A binder for this site has to satisfy two kinds of chemistry at once. Exposed aliphatic and aromatic side chains offer greasy surface to cover, but among them lie charges and backbone groups that are costly to bury without a partner. The target is a pyridoxamine 5'-phosphate oxidase N-terminal domain-containing protein from an unclassified Candidatus Omnitrophota organism. Every structure and binding outcome here comes from computational prediction, not measurement.

Target sequence: MNFQGMMKEFNARKERLKTVSVGSCDQDRQPNCAPKMLVDVVLPNQVFILDYRFTRTYANITQNPQLSMSFMDDGAFTGYRFNGTCRLIESGDEYERVKEMWRKRLTSYQATRIVERIKGYYSARDAENILPDDFVIIKFEAVQGSVVKPDRILRACREDEHAPVRKKKTNEGR

Starting binder, 72 residues: SGDLDFIYWFLYAQFLEYLHFPKHTDPGFTDKDFDERMDKFNDFIKKLKDKGIEDPIEIFSKFIEFMKQFDN

A model of the two together, with the target as the first chain:
């Protein structure tokens, strides 16, 4: 499986996944790992997740844009890991688009939908539907993926299936 | 209420990430300060449950409002 195949598998799972595990670090390489809500996956390599200005993930990203993210597909006994870089989206057209995607994901949760169907009218939430602007969006651009299965590990890079050839001694492989 | 349990778990995870952050930026932040903020958050979650608030958008909005008390 190449990198684009790994991203297609991530994209295929986006509606089922609620969170991904996000690894970040500060400029001193102090790590943090926290769950973040998945908002969207956009091929070929973009992932949008929700965060807040008060988190260590946010503070780390302002110092170091490198991120790792992972998730499991328990039904397939398959683990996914992606490395790349990110930036914060805090306003503008892209922010508003992703905010709307986030609103749609929230409305897919069972409690809200049951109330709307029971009442048989406009969602009562029309008056309360406006998400606050206090959250931030992390736009992640994946450049490397890994897929772990019970018997094998697959790894691929986005830009170069021609990944720079490092000279190695002939008896050693990766 | 599996969806509500997920939302509470997620808010706890975000609040814990916030709580551990002050120890890196405020050398005066004590374990007592940590416990006091955790107690406030537990009260916040309890109040959501006691009021029967189940709309995810309302829950997230109230969480953001709750977090404003910790702004400098």
């Amino acid at each position: 499986m190449n990198f684009q195949g790994m991203m297609k598998e991530f994209n295929a799972r986006k509606e089922r996944l609620k969170t991904v595990s996000v690894g970040s670090c500060d400029q001193d390489r102090q790590p943090n790992c926290a769950p973040k809500m998945l908002v969207d996956v956009v091929l070929p390599n973009q992932v949008f997740i929700l965060d807040y200005r008060f988190t260590r993930t946010y503070a780390n990203i302002t110092q170091n844009p490198q991120l790792s993210m992972s998730f499991m597909d328990d039904g397939a006994f398959t683990g996914y890991r992606f490395n790349g870089t990110c930036r914060l989206i805090e306003s503008g057209d892209e922010y508003e688009r992703v905010k709307e995607m986030w609103r749609k994901r929230l409305t897919s949760y069972q409690a809200t939908r049951i109330v709307e169907r029971i009442k048989g009218y406009y969602s009562a939430r029309d008056a309360e539907n406006i998400l606050p602007d206090d959250f931030v969006i992390i736009k992640f651009e994946a450049v490397q993926g890994s897929v772990v299965k019970p018997d094998r590990i697959l790894r691929a890079c986005r830009e170069d299936e021609h990944a720079p050839v490092r000279k190695k001694k002939t008896n050693e492989g990766r | 209420s599996g969806d509500l349990d997920f939302i509470y778990w997620f808010l706890y995870a975000q609040f814990l990430e916030y709580l551990h952050f002050p120890k890196h930026t405020d050398p005066g932040f004590t374990d007592k300060d940590f416990d006091e903020r955790m107690d406030k958050f537990n009260d916040f979650i309890k109040k959501l449950k006691d009021k029967g608030i189940e709309d995810p958008i309302e829950i997230f909005s109230k969480f953001i409002e709750f977090m404003k008390q910790f702004d400098n």

The binder engages through helices 1 and 3. On helix 1, Phe6 and Phe10 cover the target's Thr19 and Met37, while Gln14 and Glu17 reach its Lys36. Helix 3 lies against the target's Leu106, Tyr52 and Phe54. Each mutant is built on, and compared with, the best design so far: the incumbent. Mutations always refer to the binder.

## Mutant 1

Aspartate 3 to phenylalanine, histidine 24 to lysine and isoleucine 64 to proline come together. The predicted outcome is a large loss of affinity. Originally, Asp3 forms a salt bridge with target Lys18, His24 grazes target Arg56, and Ile64 touches target Tyr52, Pro132 and Asp134. The mutant cannot be placed reliably, so no new contacts explain the loss. The starting design stays.

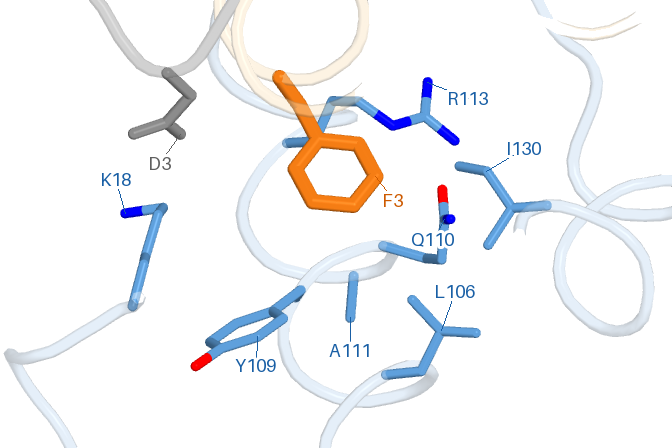
Aspartate 3 to phenylalanine near target Lys18, Tyr109 and Gln110, with the old side chain gray, the new one orange and target residues blue. These views use one predicted model apiece and draw its polar contacts as dashes; only those that persist from model to model count as bonds in the text.

## Mutant 2

Bearing phenylalanine 6 to valine and glutamine 14 to phenylalanine, the binder is predicted to bind less strongly. Phe6 spans target Lys18, Thr19, Met37 and Tyr109; valine reaches only Lys18. Phe14 finds aromatic neighbours in target Tyr52 and Phe54 but gives up glutamine's hydrogen bonds to Lys36 and the Pro35 backbone. Either sacrifice could matter, and neither mutation is kept.

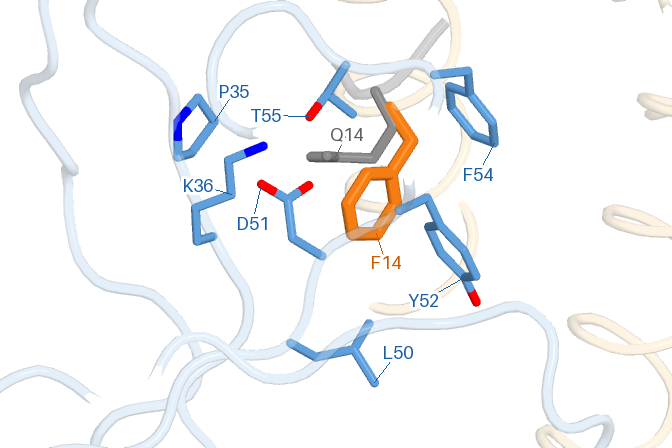
Glutamine 14 to phenylalanine among target Pro35, Lys36, Tyr52 and Phe54.

## Mutant 3

For glutamate 17 to aspartate with phenylalanine 21 to asparagine, the prediction signals an affinity gain. The shorter acid keeps the salt bridge to target Lys36 and hydrogen bonds to Asn32 and Thr57, and now touches Ala34. Phe21 only rested against target Ala59, whereas Asn21 hydrogen-bonds to the target backbone at Phe54 and Thr55. Compact polar groups seem to suit this loop, though the credit cannot be divided. Both mutations carry forward.

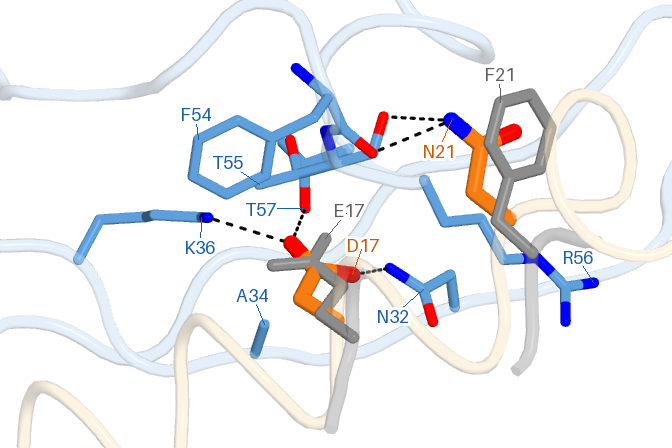
Glutamate 17 to aspartate and phenylalanine 21 to asparagine beside target Asn32, Lys36 and Phe54 through Thr57.

## Mutant 4

Should the binder take on histidine 24 to lysine, serine 61 to asparagine and isoleucine 64 to proline, the predicted result is improved binding. Ser61 hardly reaches the target, but Asn61 hydrogen-bonds to its Ile130 backbone and touches Pro132, a plausible source of the gain. Lys24 retains histidine's contact with target Phe54, and Pro64 keeps Asp134 while losing Tyr52. All three are adopted, including two from mutant 1: a group's result is no verdict on each member.

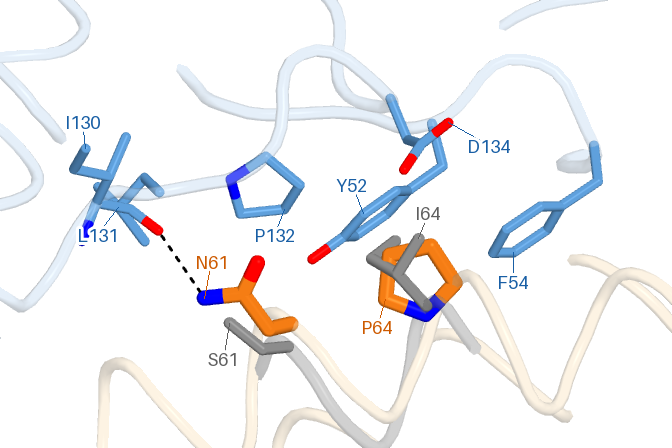
Isoleucine 64 to proline and serine 61 to asparagine near target Ile130, Pro132 and Asp134.

## Mutant 5

Asparagine 21 to tyrosine with lysine 24 to glutamine appears to leave predicted affinity lower. Tyr21 leans on target Arg56 and Ala59 but forfeits asparagine's backbone hydrogen bonds, probably the main cost. Gln24 trades contact with target Phe54 for a hydrogen bond to Arg56. The incumbent stands.

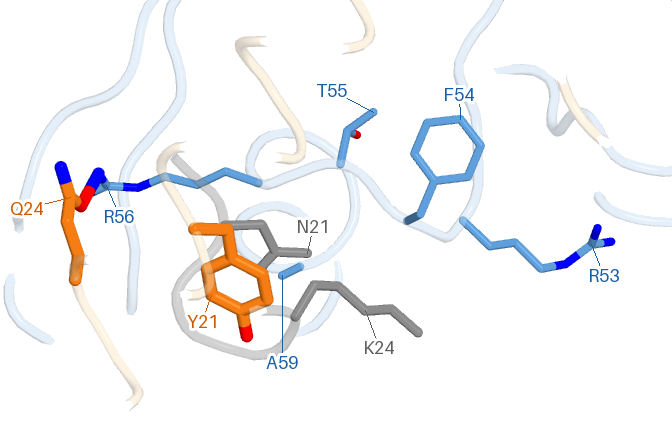
Asparagine 21 to tyrosine and lysine 24 to glutamine near target Phe54, Arg56 and Ala59.

## Mutant 6

The mutant combining phenylalanine 6 to leucine and aspartate 17 to valine is modelled as a severely compromised binder. No dependable complex emerges. Valine cannot reproduce aspartate's bonds to target Lys36, Asn32 and Thr57, and leucine may cover less surface than Phe6. Both are dropped.

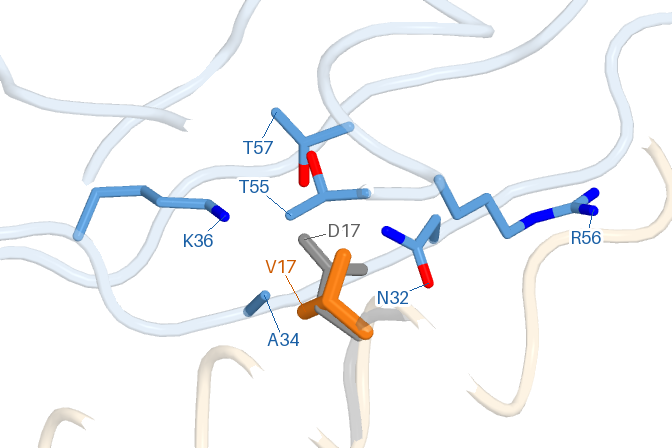
Aspartate 17 to valine, overlaid on the incumbent's pose, near target Asn32, Lys36 and Thr57.

## Mutant 7

Next come phenylalanine 6 to tyrosine and aspartate 17 to arginine. Predicted outcome: a steep fall in affinity. The binder's placement is again uncertain. Arginine would put a long cation where an acid pairs with target Lys36, and tyrosine adds a hydroxyl near target Met37. Charge reversal is the likelier culprit, and neither mutation is retained.

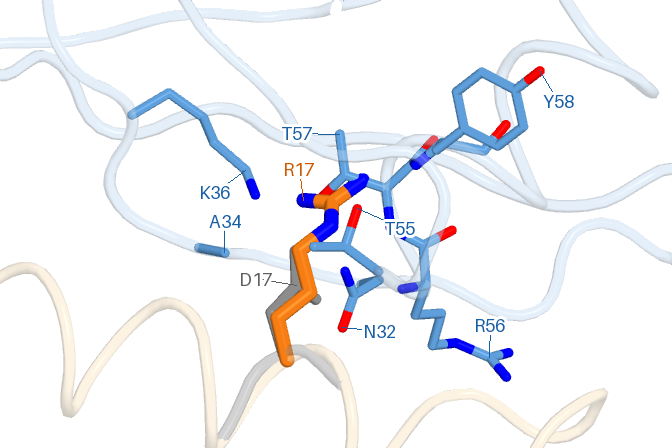
Aspartate 17 to arginine, overlaid on the incumbent's pose, near target Lys36, Arg56 and Thr57.

## Mutant 8

Carrying aspartate 17 to histidine and proline 22 to glutamine, the binder is expected to bind far less strongly. Pro22 had rested on target Arg56, but the new contacts cannot be read. Histidine can hydrogen-bond, yet offers target Lys36 no negative charge, which suggests that polarity alone is insufficient. The incumbent remains.

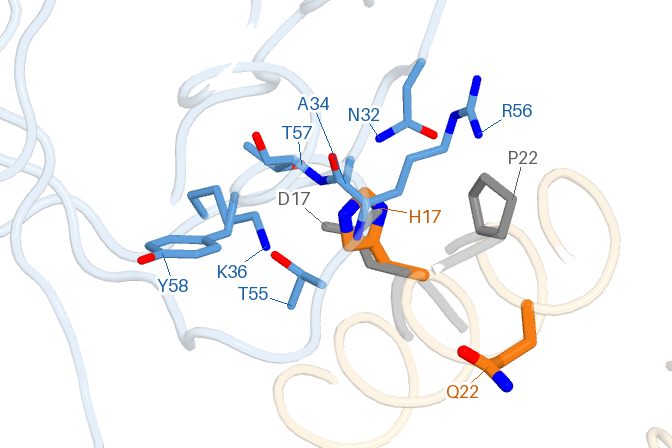
Aspartate 17 to histidine and proline 22 to glutamine, overlaid on the incumbent's pose, near target Lys36 and Arg56.

## Mutant 9

With aspartate 17 to glutamate and asparagine 21 to histidine, the prediction flags a major affinity loss. No trustworthy arrangement is found. Both side chains grow, perhaps disturbing the fit against target Phe54 through Thr57. Yet the starting design accommodates Glu17, so the size of the loss is unexplained. The pair is discarded.

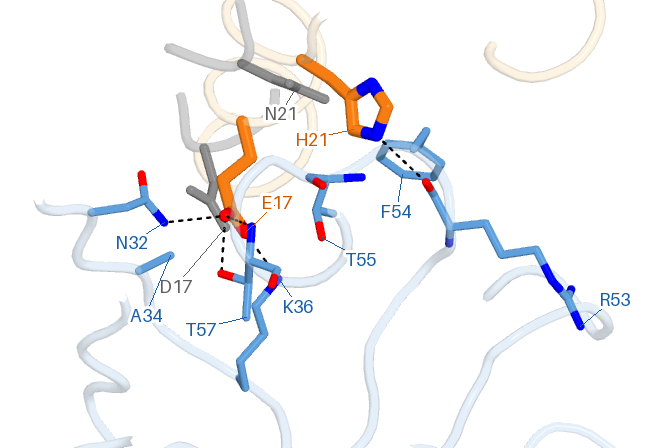
Aspartate 17 to glutamate and asparagine 21 to histidine near target Lys36, Phe54 and Thr55.

## Mutant 10

Were the binder to adopt aspartate 55 to methionine and asparagine 61 to lysine, the computed result would be much weaker binding. Asp55, in a binder loop, only brushes target Gln110 and Asn129, while Asn61 bonds to the target's Ile130 backbone. Lysine may fit that spot poorly, but without a credible complex the cause stays open. Neither is kept.

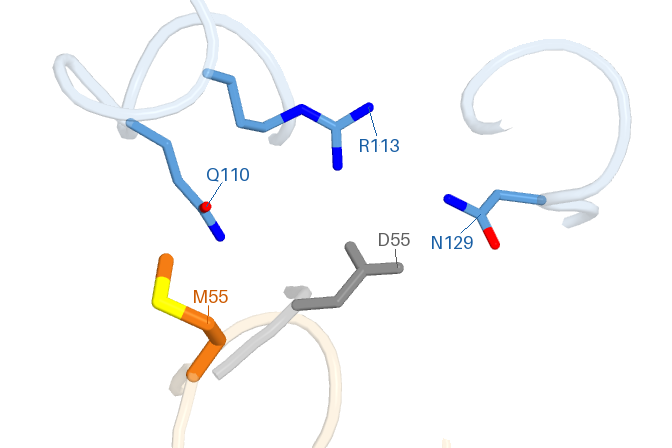
Aspartate 55 to methionine, overlaid on the incumbent's pose, near target Gln110, Arg113 and Asn129.

## Mutant 11

It would seem that aspartate 3 to phenylalanine with proline 22 to valine leaves predicted affinity higher. Phe3 gives up the salt bridge to target Lys18 and lies against that residue and Tyr109 instead; a ring can suit lysine's hydrocarbon stem. Val22 loses proline's touch on target Arg56, but removing proline may relax helix 1. Nearby, Asn21 exchanges its bond to the target's Thr55 backbone for one to Arg56, and Lys24 leaves target Phe54 to pair with Asp26. Both mutations join the incumbent.

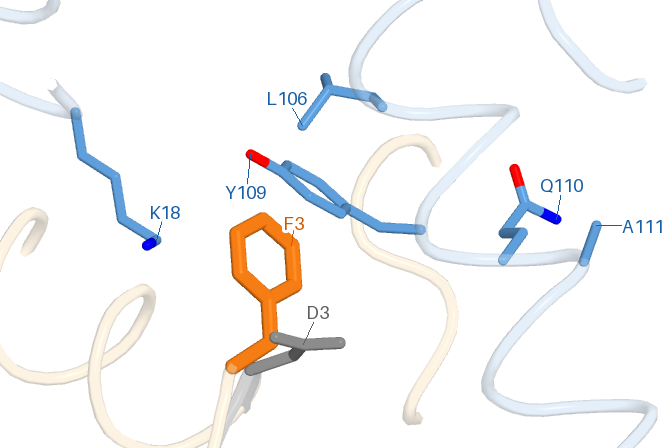
Aspartate 3 to phenylalanine beside target Lys18 and Tyr109.

## Mutant 12

The mutant with tyrosine 12 to glycine and aspartate 55 to asparagine behaves, in prediction, much like the incumbent. Position 12 has no lasting target contact either way. Asp55 hydrogen-bonds to target Gln110 in the incumbent, while Asn55 merely touches it, so that bond looks dispensable. Nothing is adopted.

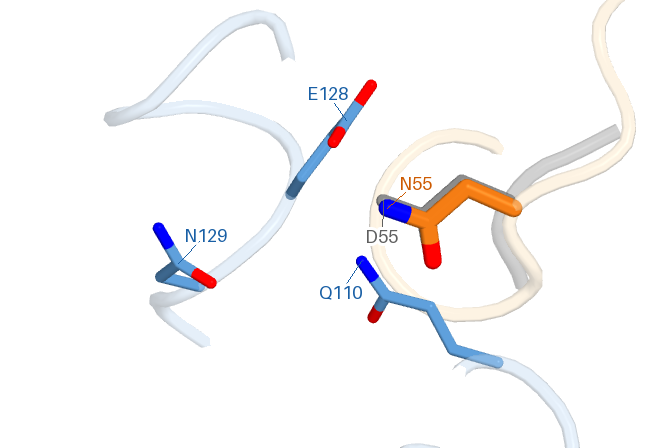
Aspartate 55 to asparagine near target Gln110 and Asn129.

## Mutant 13

Here the mutations are alanine 13 to serine, aspartate 55 to asparagine and glutamate 58 to lysine. The predicted outcome is reduced affinity. Position 13 still touches target Pro35, Asn55 shifts from target Gln110 to Tyr121, and position 58 stays off the interface. Binder Trp9 and Ile57 lose target Thr19 and Leu131 respectively, hinting at looser packing, but the contacts identify no culprit. The incumbent holds.

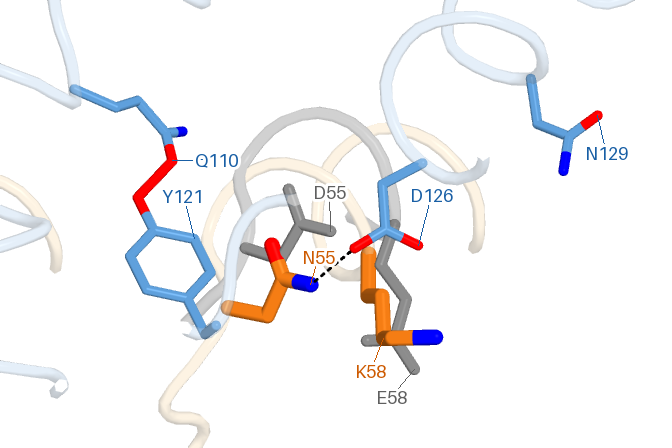
Aspartate 55 to asparagine and glutamate 58 to lysine near target Gln110, Tyr121 and Asn129.

## Mutant 14

Bearing aspartate 17 to glutamate and asparagine 21 to histidine, now on the newer incumbent, the binder is predicted to bind less strongly. This time the complex is interpretable. Glu17 preserves the bonds to target Lys36, Asn32 and Thr57 but loses Ala34. His21 bonds to target Arg56 but not to the Phe54 backbone. The shorter pair apparently fits better, and it stays.

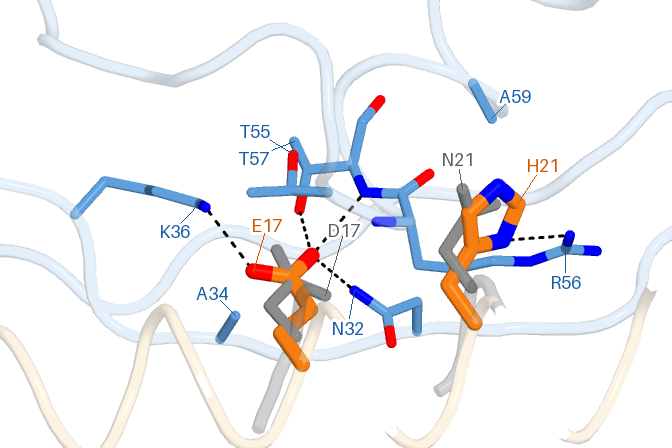
Aspartate 17 to glutamate and asparagine 21 to histidine near target Ala34, Lys36 and Arg56.

## Mutant 15

For alanine 13 to serine with histidine 20 to serine, the prediction indicates little change in affinity. Ser13 keeps the contact with target Pro35. His20 only skims target Arg56, whereas Ser20 hydrogen-bonds to it, but binder Asn21 loses its own bond to that arginine. The exchange may simply cancel, and the incumbent continues.

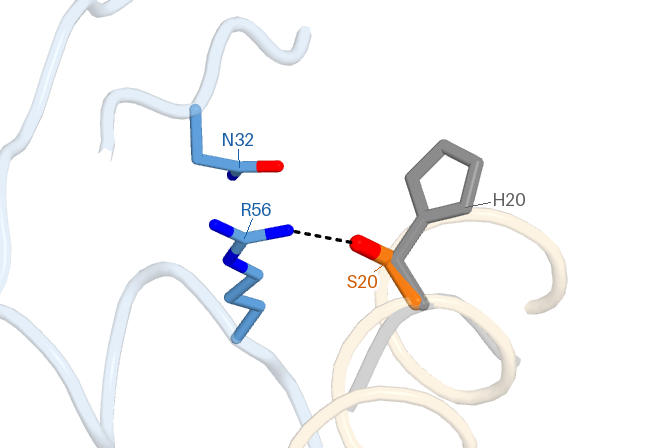
Histidine 20 to serine near target Asn32 and Arg56.

## Mutant 16

Were the binder to take on lysine 24 to glutamine and aspartate 55 to glutamate, predicted binding would be about the same. Gln24 replaces the salt bridge to target Asp26 with a hydrogen bond, and Glu55 keeps the bond to target Gln110. Both positions seem to tolerate these polar substitutes. The incumbent is unchanged.

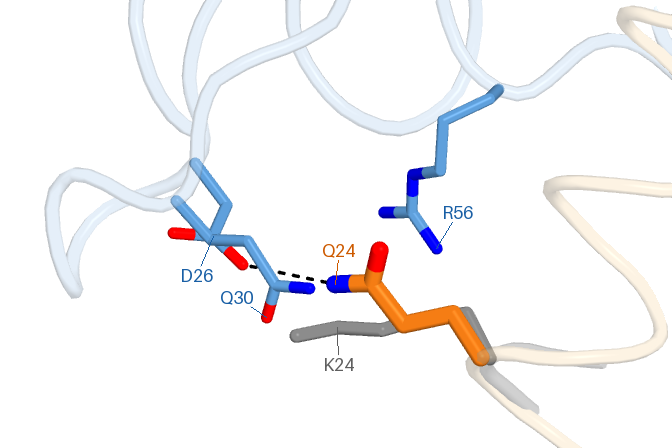
Lysine 24 to glutamine near target Asp26, Gln30 and Arg56.

## What the target asks of a binder

The best design is mutant 11, with Phe3, Asp17, Asn21, Val22, Lys24, Asn61 and Pro64 as its changes. It is predicted to bind far better than the start, through a confidently modelled interface.

Final sequence: SGFLDFIYWFLYAQFLDYLHNVKKTDPGFTDKDFDERMDKFNDFIKKLKDKGIEDPIEIFNKFPEFMKQFDN

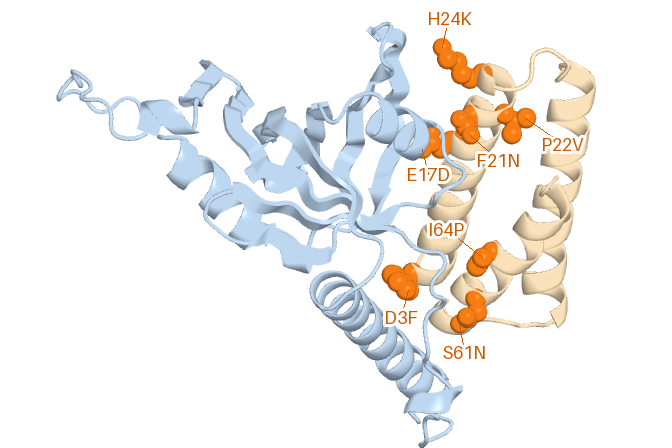
The final complex, target pale blue and binder pale orange, with side chains that differ from the start as orange spheres.

The predictions favor a compact polar core on binder helix 1: Asp17 against target Lys36, Asn32 and Thr57, Gln14 bonding to Lys36, and Asn21 reaching the Phe54 backbone. They also favor Asn61 on helix 3, beside the target's Ile130 backbone.

Hydrophobic contacts flank this core. Binder Phe3, Phe6, Trp9 and Phe10 cover target Lys18, Thr19, Pro35, Met37 and Tyr109. Binder Pro56, Ile57 and Phe60 surround target Leu106, while Tyr18, Phe63 and Met67 meet target Phe54, although these six are never varied. Binder positions 12, 20, 24 and 55 look more forgiving.

The predictions argue against removing the acid at position 17, putting rings at 14 or 21, and replacing Phe6 or Asn61. Each warning comes from mutations made in combination, so it remains an inference.